# Nanobody mutations against a bacterial eCIS core domain-containing protein

Target, a bacterial eCIS core domain-containing protein: MNGVRIIERSWLARVARRNLRVKRVAMVLGGTIHLSGATREEFLQSDAWVAHELAHLEQFRRYGIVRFVMLYLLESARHGYHHNRFEVAARQAERVASSAKER

Starting nanobody, numbered sequentially along its chain: EVQLLESGGGEVQPGGSLRLSCAASGFTISTNFMHWYRQAPGKQREWVSTIYALGYIHYASSVKGRFTISRDNAKNTLYLQMSSLRAEDTAVYYCAKYEDDEYGYNPDAYWGQGTLVTVKP

Backbone model:
């Protein structure tokens, strides 16, 4: 994972974890992956999970922090979280990382 | 037209090394997500590695530490350096490019014809 910053026990990720009522979360802001409820090692062992968050890193790179956050929130307002096109793309990245099991 | 042509496959003994190449035309590899996949006889195609447009690199757990993905932007060519090869690495290896969109990933993909790697028992 060259050039990717990962923060364990992130307060940003902790807020998201509590709001989503899940045991483990990873979230991306800018060039950093924020973890709560999982260690760096646990996260890195899951190819699908890593691919999901790397998709978000590329989205931040493409648009920058401010513009991407605005576009992301607009997508969520229009389509909800599950059908947010940025989240759909991240789930497709999961499938790429694990597609040998499905094709 | 997008085309991908893999090369560099062959026979090696266990512990050996090979370098695979994927010559790309019709698009620029440096601005795309580029992937390696492999398919062993009688098995489904398995993801091996990805190099992201930004240059981040991700490996499948089964090859991490043994395989290195890279690219040469001047030659528009993707590489996979394979080391410490094992019998279970025997497969046809494919490079792939997914369709671009503004959200990141599109499951539609362009594939090469593949190059066979055989690791002798």
């Amino acid at each position: 994972m060259n050039g990717v910053r990962i923060i364990e026990r992130s307060w940003l990720a902790r807020v998201a974890r509590r709001n989503l009522r899940v045991k483990r979360v990873a979230m991306v802001l800018g060039g950093t992956i924020h973890l709560s409820g999982a260690t760096r090692e646990e996260f890195l062992q899951s190819d699908a999970w890593v691919a999901h968050e790397l998709a978000h890193l590329e989205q931040f790179r493409r648009y920058g922090i401010v513009r991407f956050v605005m576009l992301y929130l607009l997508e969520s307002a229009r389509h909800g979280y599950h059908h947010n096109r940025f989240e759909v793309a991240a789930r497709q990245a999961e499938r790429v990382a694990s597609s040998a099991k499905e094709r | 037209e997008v085309q991908l042509l893999e090369s560099g496959g062959g026979e090696v003994q266990p512990g050996g090394s090979l370098r695979l190449s994927c010559a790309a035309s019709g698009f620029t590899i440096s601005t795309n997500f580029m992937h390696w996949y492999r398919q062993a006889p009688g098995k489904q195609r398995e993801w091996v590695s990805t190099i992201y447009a930004l240059g981040y690199i991700h490996y499948a757990s089964s090859v991490k530490g043994r395989f290195t993905i890279s690219r040469d932007n001047a030659k528009n060519t993707l590489y996979l350096q394979m080391s410490s090869l094992r019998a279970e690495d025997t497969a046809v290896y494919y490079c792939a490019k997914y369709e671009d969109d503004e959200y990141g990933y599109n499951p539609d993909a362009y594939w090469g014809q593949g190059t066979l790697v055989t690791v002798k028992p």

All structures and binding outcomes here are computed predictions, not measurements.

## Round 1: Y52L and Y105V

Would dropping Y52L with Y105V mean missing a better binder?

Prediction: No, binding declines.

Binder Y52 in CDR2 rests against target L54 and E58, and binder Y105 in CDR3 against target A89, Q92 and A93. The variant has no reliable pose. Smaller side chains may underfill these sites, but neither mutation can be blamed alone.

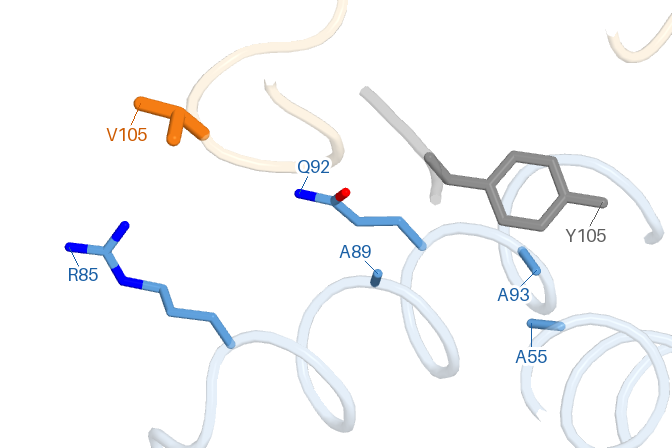
Y105V overlaid on the earlier pose, with the old side chain gray, the new one orange and target residues, including A89, Q92 and A93, blue. The close-ups each come from a single predicted structure, whose polar contacts are dashed; the text follows the consensus of the predictions, so the two can differ.

## Round 2: L54N and P107I

Do L54N and P107I together strengthen, weaken or preserve binding?

Prediction: They roughly preserve it.

Binder N54 still touches target R61 but lacks leucine's backbone hydrogen bond to target E58. Binder I107 meets target Q92 as proline does. The starting sequence remains the working design.

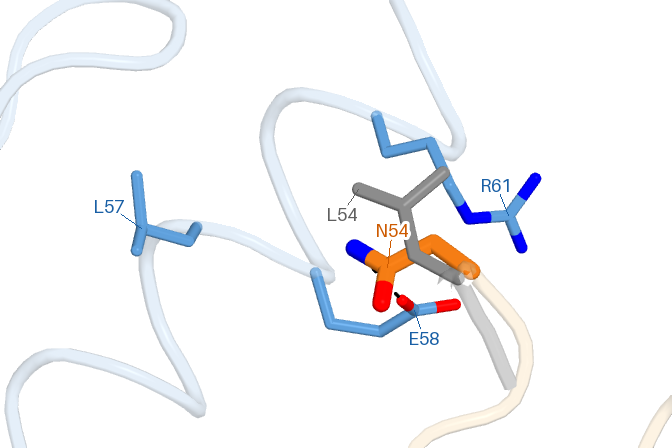
L54N beside target L57, E58 and R61.

## Round 3: L54Y

Up, down or flat: how does L54Y affect binding?

Prediction: Up, by a lot.

Binder Y54 keeps the backbone hydrogen bond to target E58 and extends its packing from target R61 to E58 and R62. Its longer reach probably covers the carbon stems of these charged helix residues. Binder A53 gains a backbone hydrogen bond to target E58, while binder D101, E102 and Y103 lose theirs to target R62, Y63 and Q59. L54Y enters the working design.

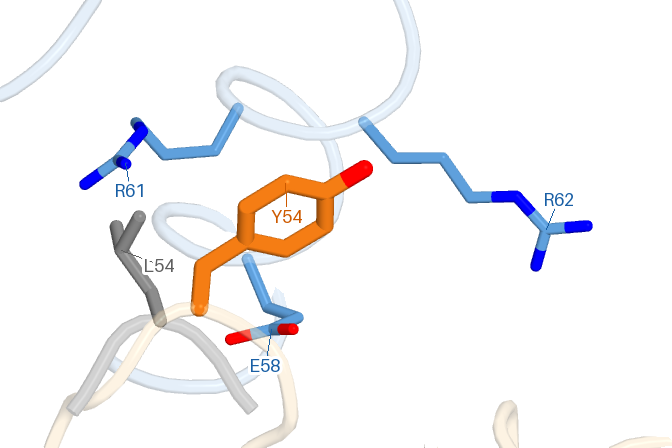
L54Y with target E58, R61 and R62.

## Round 4: H58N

Is H58N bad news for binding?

Prediction: Yes, very bad news.

Binder H58 in CDR2 nestles against target D47, V50, A51 and L54. With asparagine, the binder cannot be placed confidently, perhaps because a small amide cannot replace the ring's packing. H58 stays.

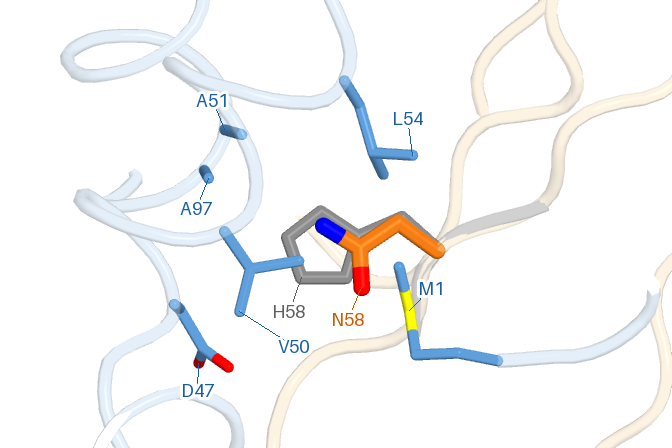
H58N overlaid on the earlier pose, near target D47, V50, A51 and L54.

## Round 5: Y105E

I'm tempted to drop Y105E. Would I miss a better binder?

Prediction: Yes, it binds better.

In the working design, binder Y105 lies against target R85. Glutamate instead makes a backbone hydrogen bond to target Q92, as does binder G104, and binder P107 gains contact with the same residue. This suggests that the loop settles more favorably. Y105E is carried forward.

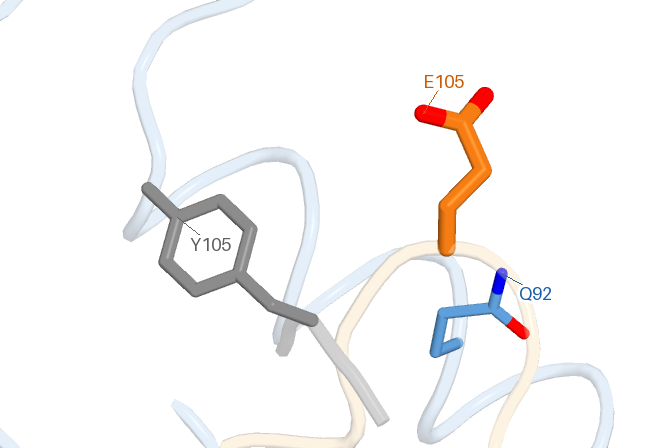
Y105E at target Q92, with the old binder overlaid on the new pose.

## Round 6: Y52R and Y103F

What is your best estimate of binding with Y52R and Y103F?

Prediction: It weakens greatly.

Binder Y52 contacts target L54 and E58, while binder Y103 now contacts target Q92, A93 and V96. No dependable pose emerges for the variant. Placing a charge beside the target's leucine could be costly, as could removing the hydroxyl at binder 103. Neither mutation is kept.

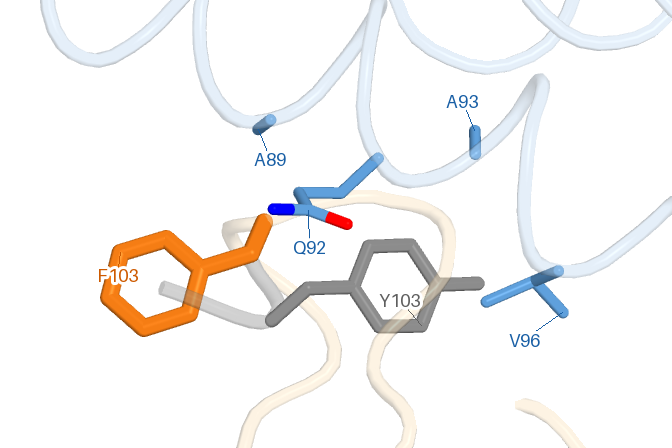
Y103F overlaid on the earlier pose, near target Q92, A93 and V96.

## Round 7: Y52R and Y103L

Does binding go up, down or stay flat with Y52R and Y103L?

Prediction: Down, sharply.

The same binder tyrosines are replaced, and the pose is again uncertain. The shared Y52R is a natural suspect, but it is never tested alone. Both tyrosines stay.

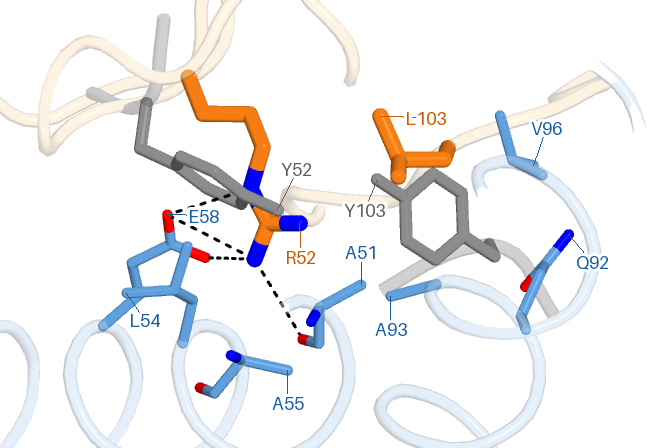
Y52R and Y103L with target L54, E58, Q92, A93 and V96.

## Round 8: I29V and Y54M

May I ask whether I29V with Y54M is bad news for binding?

Prediction: No, it is good news.

Binder position 29 in CDR1 makes no steady target contact before or after. Binder M54 retains tyrosine's contacts with target E58, R61 and R62 and adds a backbone hydrogen bond to R61. Binder Y56 also gains a hydrogen bond to that arginine, while binder G104 and E105 lose theirs to target Q92. Flexible methionine may fit the helix more closely, though I29V could contribute indirectly. Both join the working design.

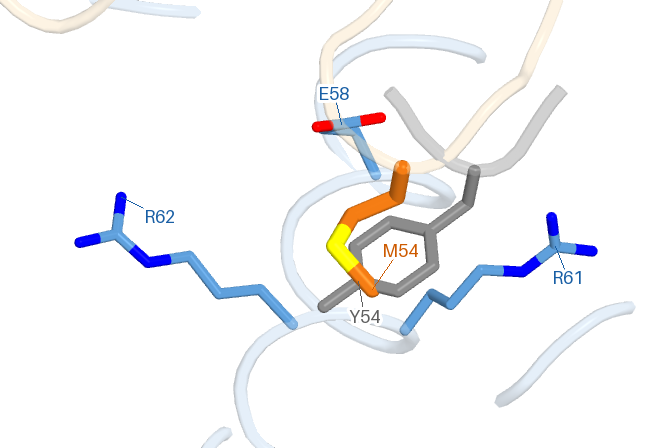
Y54M beside target E58, R61 and R62.

## Round 9: H58Y

Would leaving H58Y off the panel cost us a better binder?

Prediction: No, drop it; binding falls steeply.

Binder H58 fits against target D47, V50, A51 and L54, whereas tyrosine yields no trustworthy pose. Its larger ring may crowd this patch.

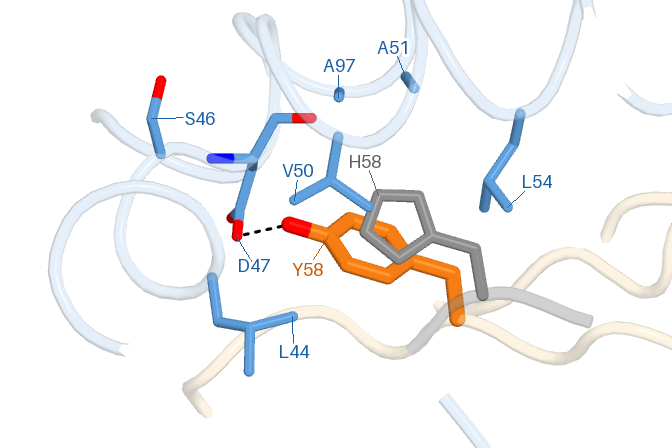
H58Y among target D47, V50, A51 and L54.

## Round 10: Y52T

Would you expect Y52T to strengthen, weaken or preserve binding?

Prediction: It weakens binding severely.

Threonine removes the binder ring that lies against target L54 and E58, and the modeled placement becomes unreliable. A short, branched side chain probably cannot span that surface. Y52 stays.

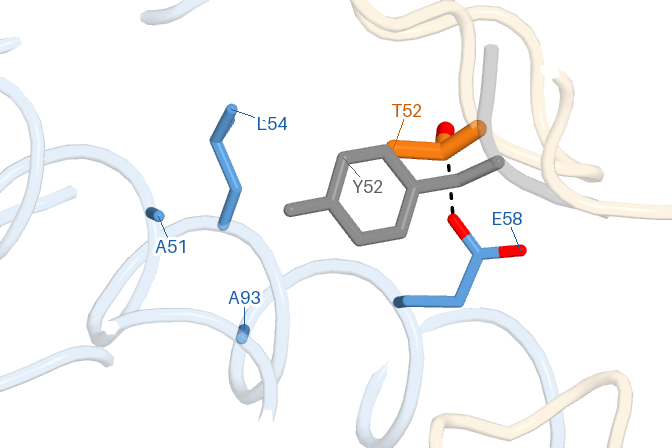
Y52T near target A51, L54 and E58.

## Round 11: Y52F

Up, down or flat: what does Y52F do to binding?

Prediction: About flat.

Binder F52 preserves the packing against target L54 and E58, suggesting that the ring matters more than the hydroxyl. Binder Q44 and E102 pick up contacts with target R103 and R62, without clear benefit. The working design keeps tyrosine.

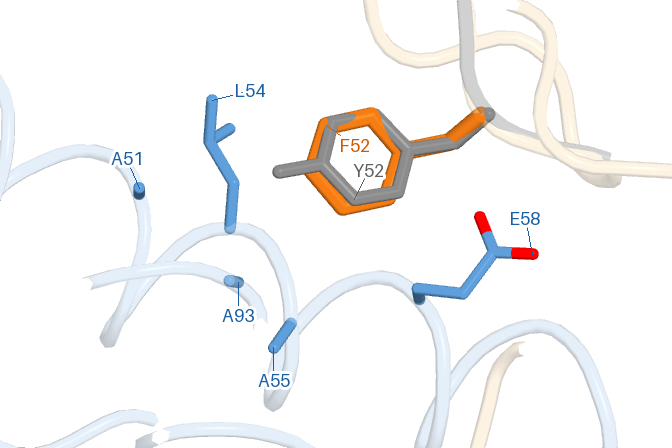
Y52F near target A51, L54 and E58.

## Round 12: F33Y and M54G

Are F33Y and M54G together bad news for binding?

Prediction: Yes, the loss is large.

Binder position 33 touches target E58 with either ring. Binder G54 keeps the backbone hydrogen bond to that glutamate but loses methionine's packing and its bond to target R61. Binder A53 also lets go of target E58, and binder Y56 of target R61. Glycine looks the likelier cause, although it is not tested alone. Neither mutation is kept.

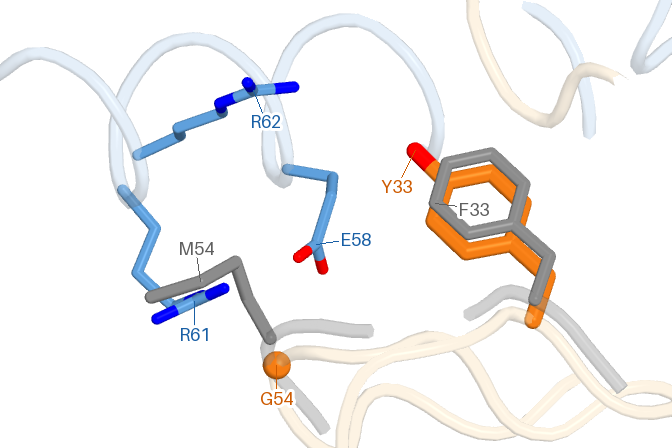
M54G and F33Y with target E58, R61 and R62.

## Round 13: H58F and N106V

If I skip H58F with N106V, do I miss a better binder?

Prediction: No, skip it; binding is far weaker.

Binder H58 sits on the patch around target V50 and A51, whereas binder N106 only grazes target Q92 and R95. The variant has no convincing pose. Earlier histidine replacements cast suspicion on H58F, without clearing N106V.

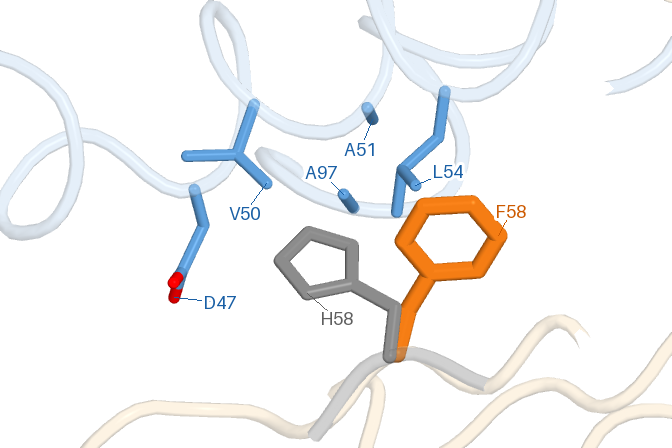
H58F overlaid on the earlier pose, near target D47, V50, A51 and L54.

## Round 14: M54W

By your estimate, does M54W strengthen, weaken or preserve binding?

Prediction: It weakens binding greatly.

Binder M54 lies along target E58, R61 and R62, but the tryptophan variant cannot be positioned reliably. Since tyrosine is accommodated, the trouble may be the bulk of the fused rings. M54 stays.

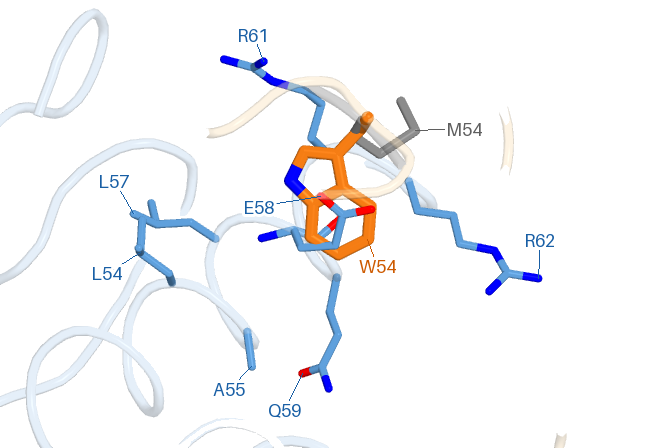
M54W overlaid on the earlier pose, near target E58, R61 and R62.

## Round 15: G104D

With G104D, is binding up, down or flat?

Prediction: Up.

Binder position 104 only brushes target V88 and Q92 before and after, so its own contacts do not explain the gain. Elsewhere, binder E102 gains a salt bridge with target R85, binder E105 meets target R91, and binder Y52 hydrogen-bonds to the backbone of target A51. Aspartate may restrain the loop or complement the nearby arginines. G104D joins the working design.

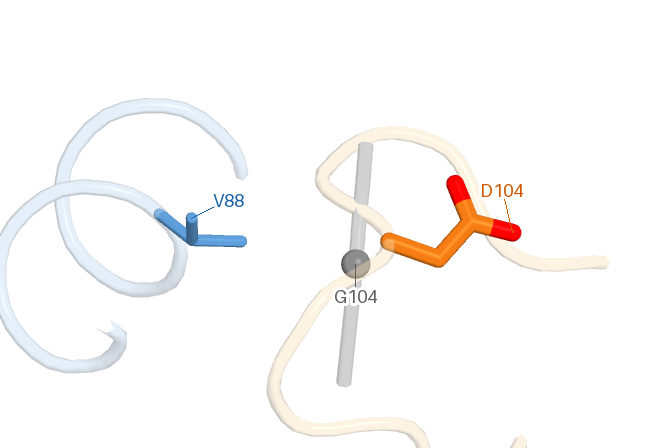
G104D beside target V88.

## Round 16: H35Y and I57V

Is H35Y with I57V bad news for binding?

Prediction: Neither good nor bad; it stays about the same.

Binder position 35 still contacts target V96, and binder position 57 still skims target L54. New hydrogen bonds from binder S61 to target D47 and binder Y103 to target H79 bring no clear advantage. Neither mutation is carried forward.

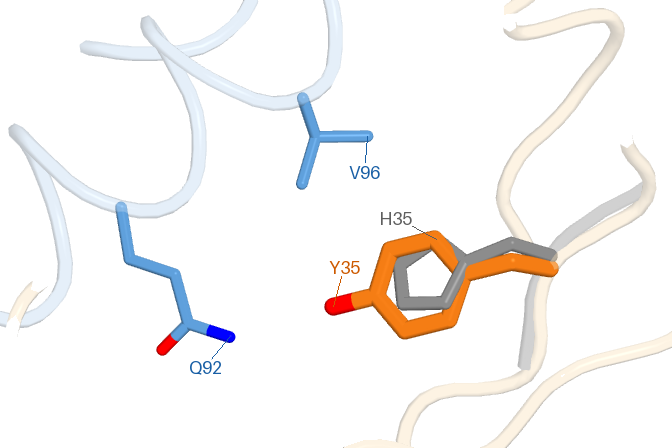
H35Y with target Q92 and V96.

## Round 17: P107K

Would dropping P107K mean passing over a better binder?

Prediction: No, drop it; binding declines.

Binder P107 rests on target Q92, while lysine finds no steady partner. Binder Y52 loses its bond to target A51, and binder E105 its packing against target R91. Because isoleucine is tolerated alongside L54N, positive charge near the target's arginines may matter more than losing proline's rigidity.

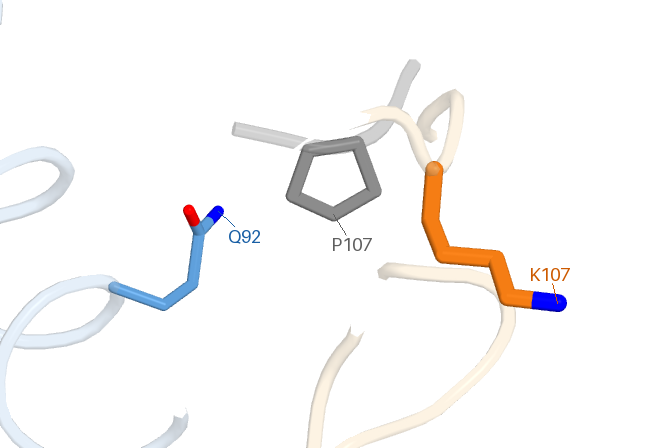
P107K beside target Q92.

## I29V, L54M, G104D and Y105E together

The best design comes from round 15 and carries these mutations relative to the start. It has a confidently modeled interface and is predicted to bind far better than the starting nanobody.

Final sequence: EVQLLESGGGEVQPGGSLRLSCAASGFTVSTNFMHWYRQAPGKQREWVSTIYAMGYIHYASSVKGRFTISRDNAKNTLYLQMSSLRAEDTAVYYCAKYEDDEYDENPDAYWGQGTLVTVKP

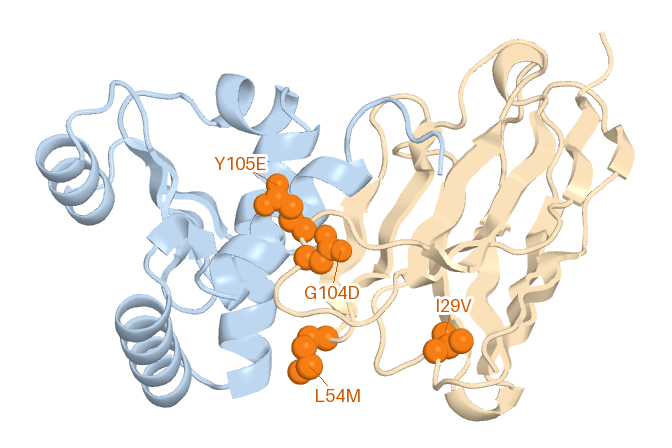
The final complex, with the target pale blue, the binder pale orange and side chains that differ from the start as orange spheres.

## What this target wants from a binder

Along the target's helical surface from D47 to R62, the predictions favor a closely fitted CDR2. On the binder, that means tyrosine or phenylalanine at 52, histidine at 58, and methionine or tyrosine at 54 to reach across target E58, R61 and R62. Binder Y56 adds packing and a hydrogen bond to target R61, though no alternative is tested.

In CDR3, the predictions favor acidic residues at 104 and 105. In the final model, binder E102 forms a salt bridge with target R85, and binder E105 pairs with target R91 and R95. Binder Y103 hydrogen-bonds to target E75, while binder H35, W47 and Y98 gather around target V96.

The predictions argue against binder threonine at 52, tryptophan at 54, asparagine or tyrosine at 58, and lysine at 107. Leucine or arginine at 52, glycine at 54 and phenylalanine at 58 also look unfavorable, although that evidence comes only from paired mutations.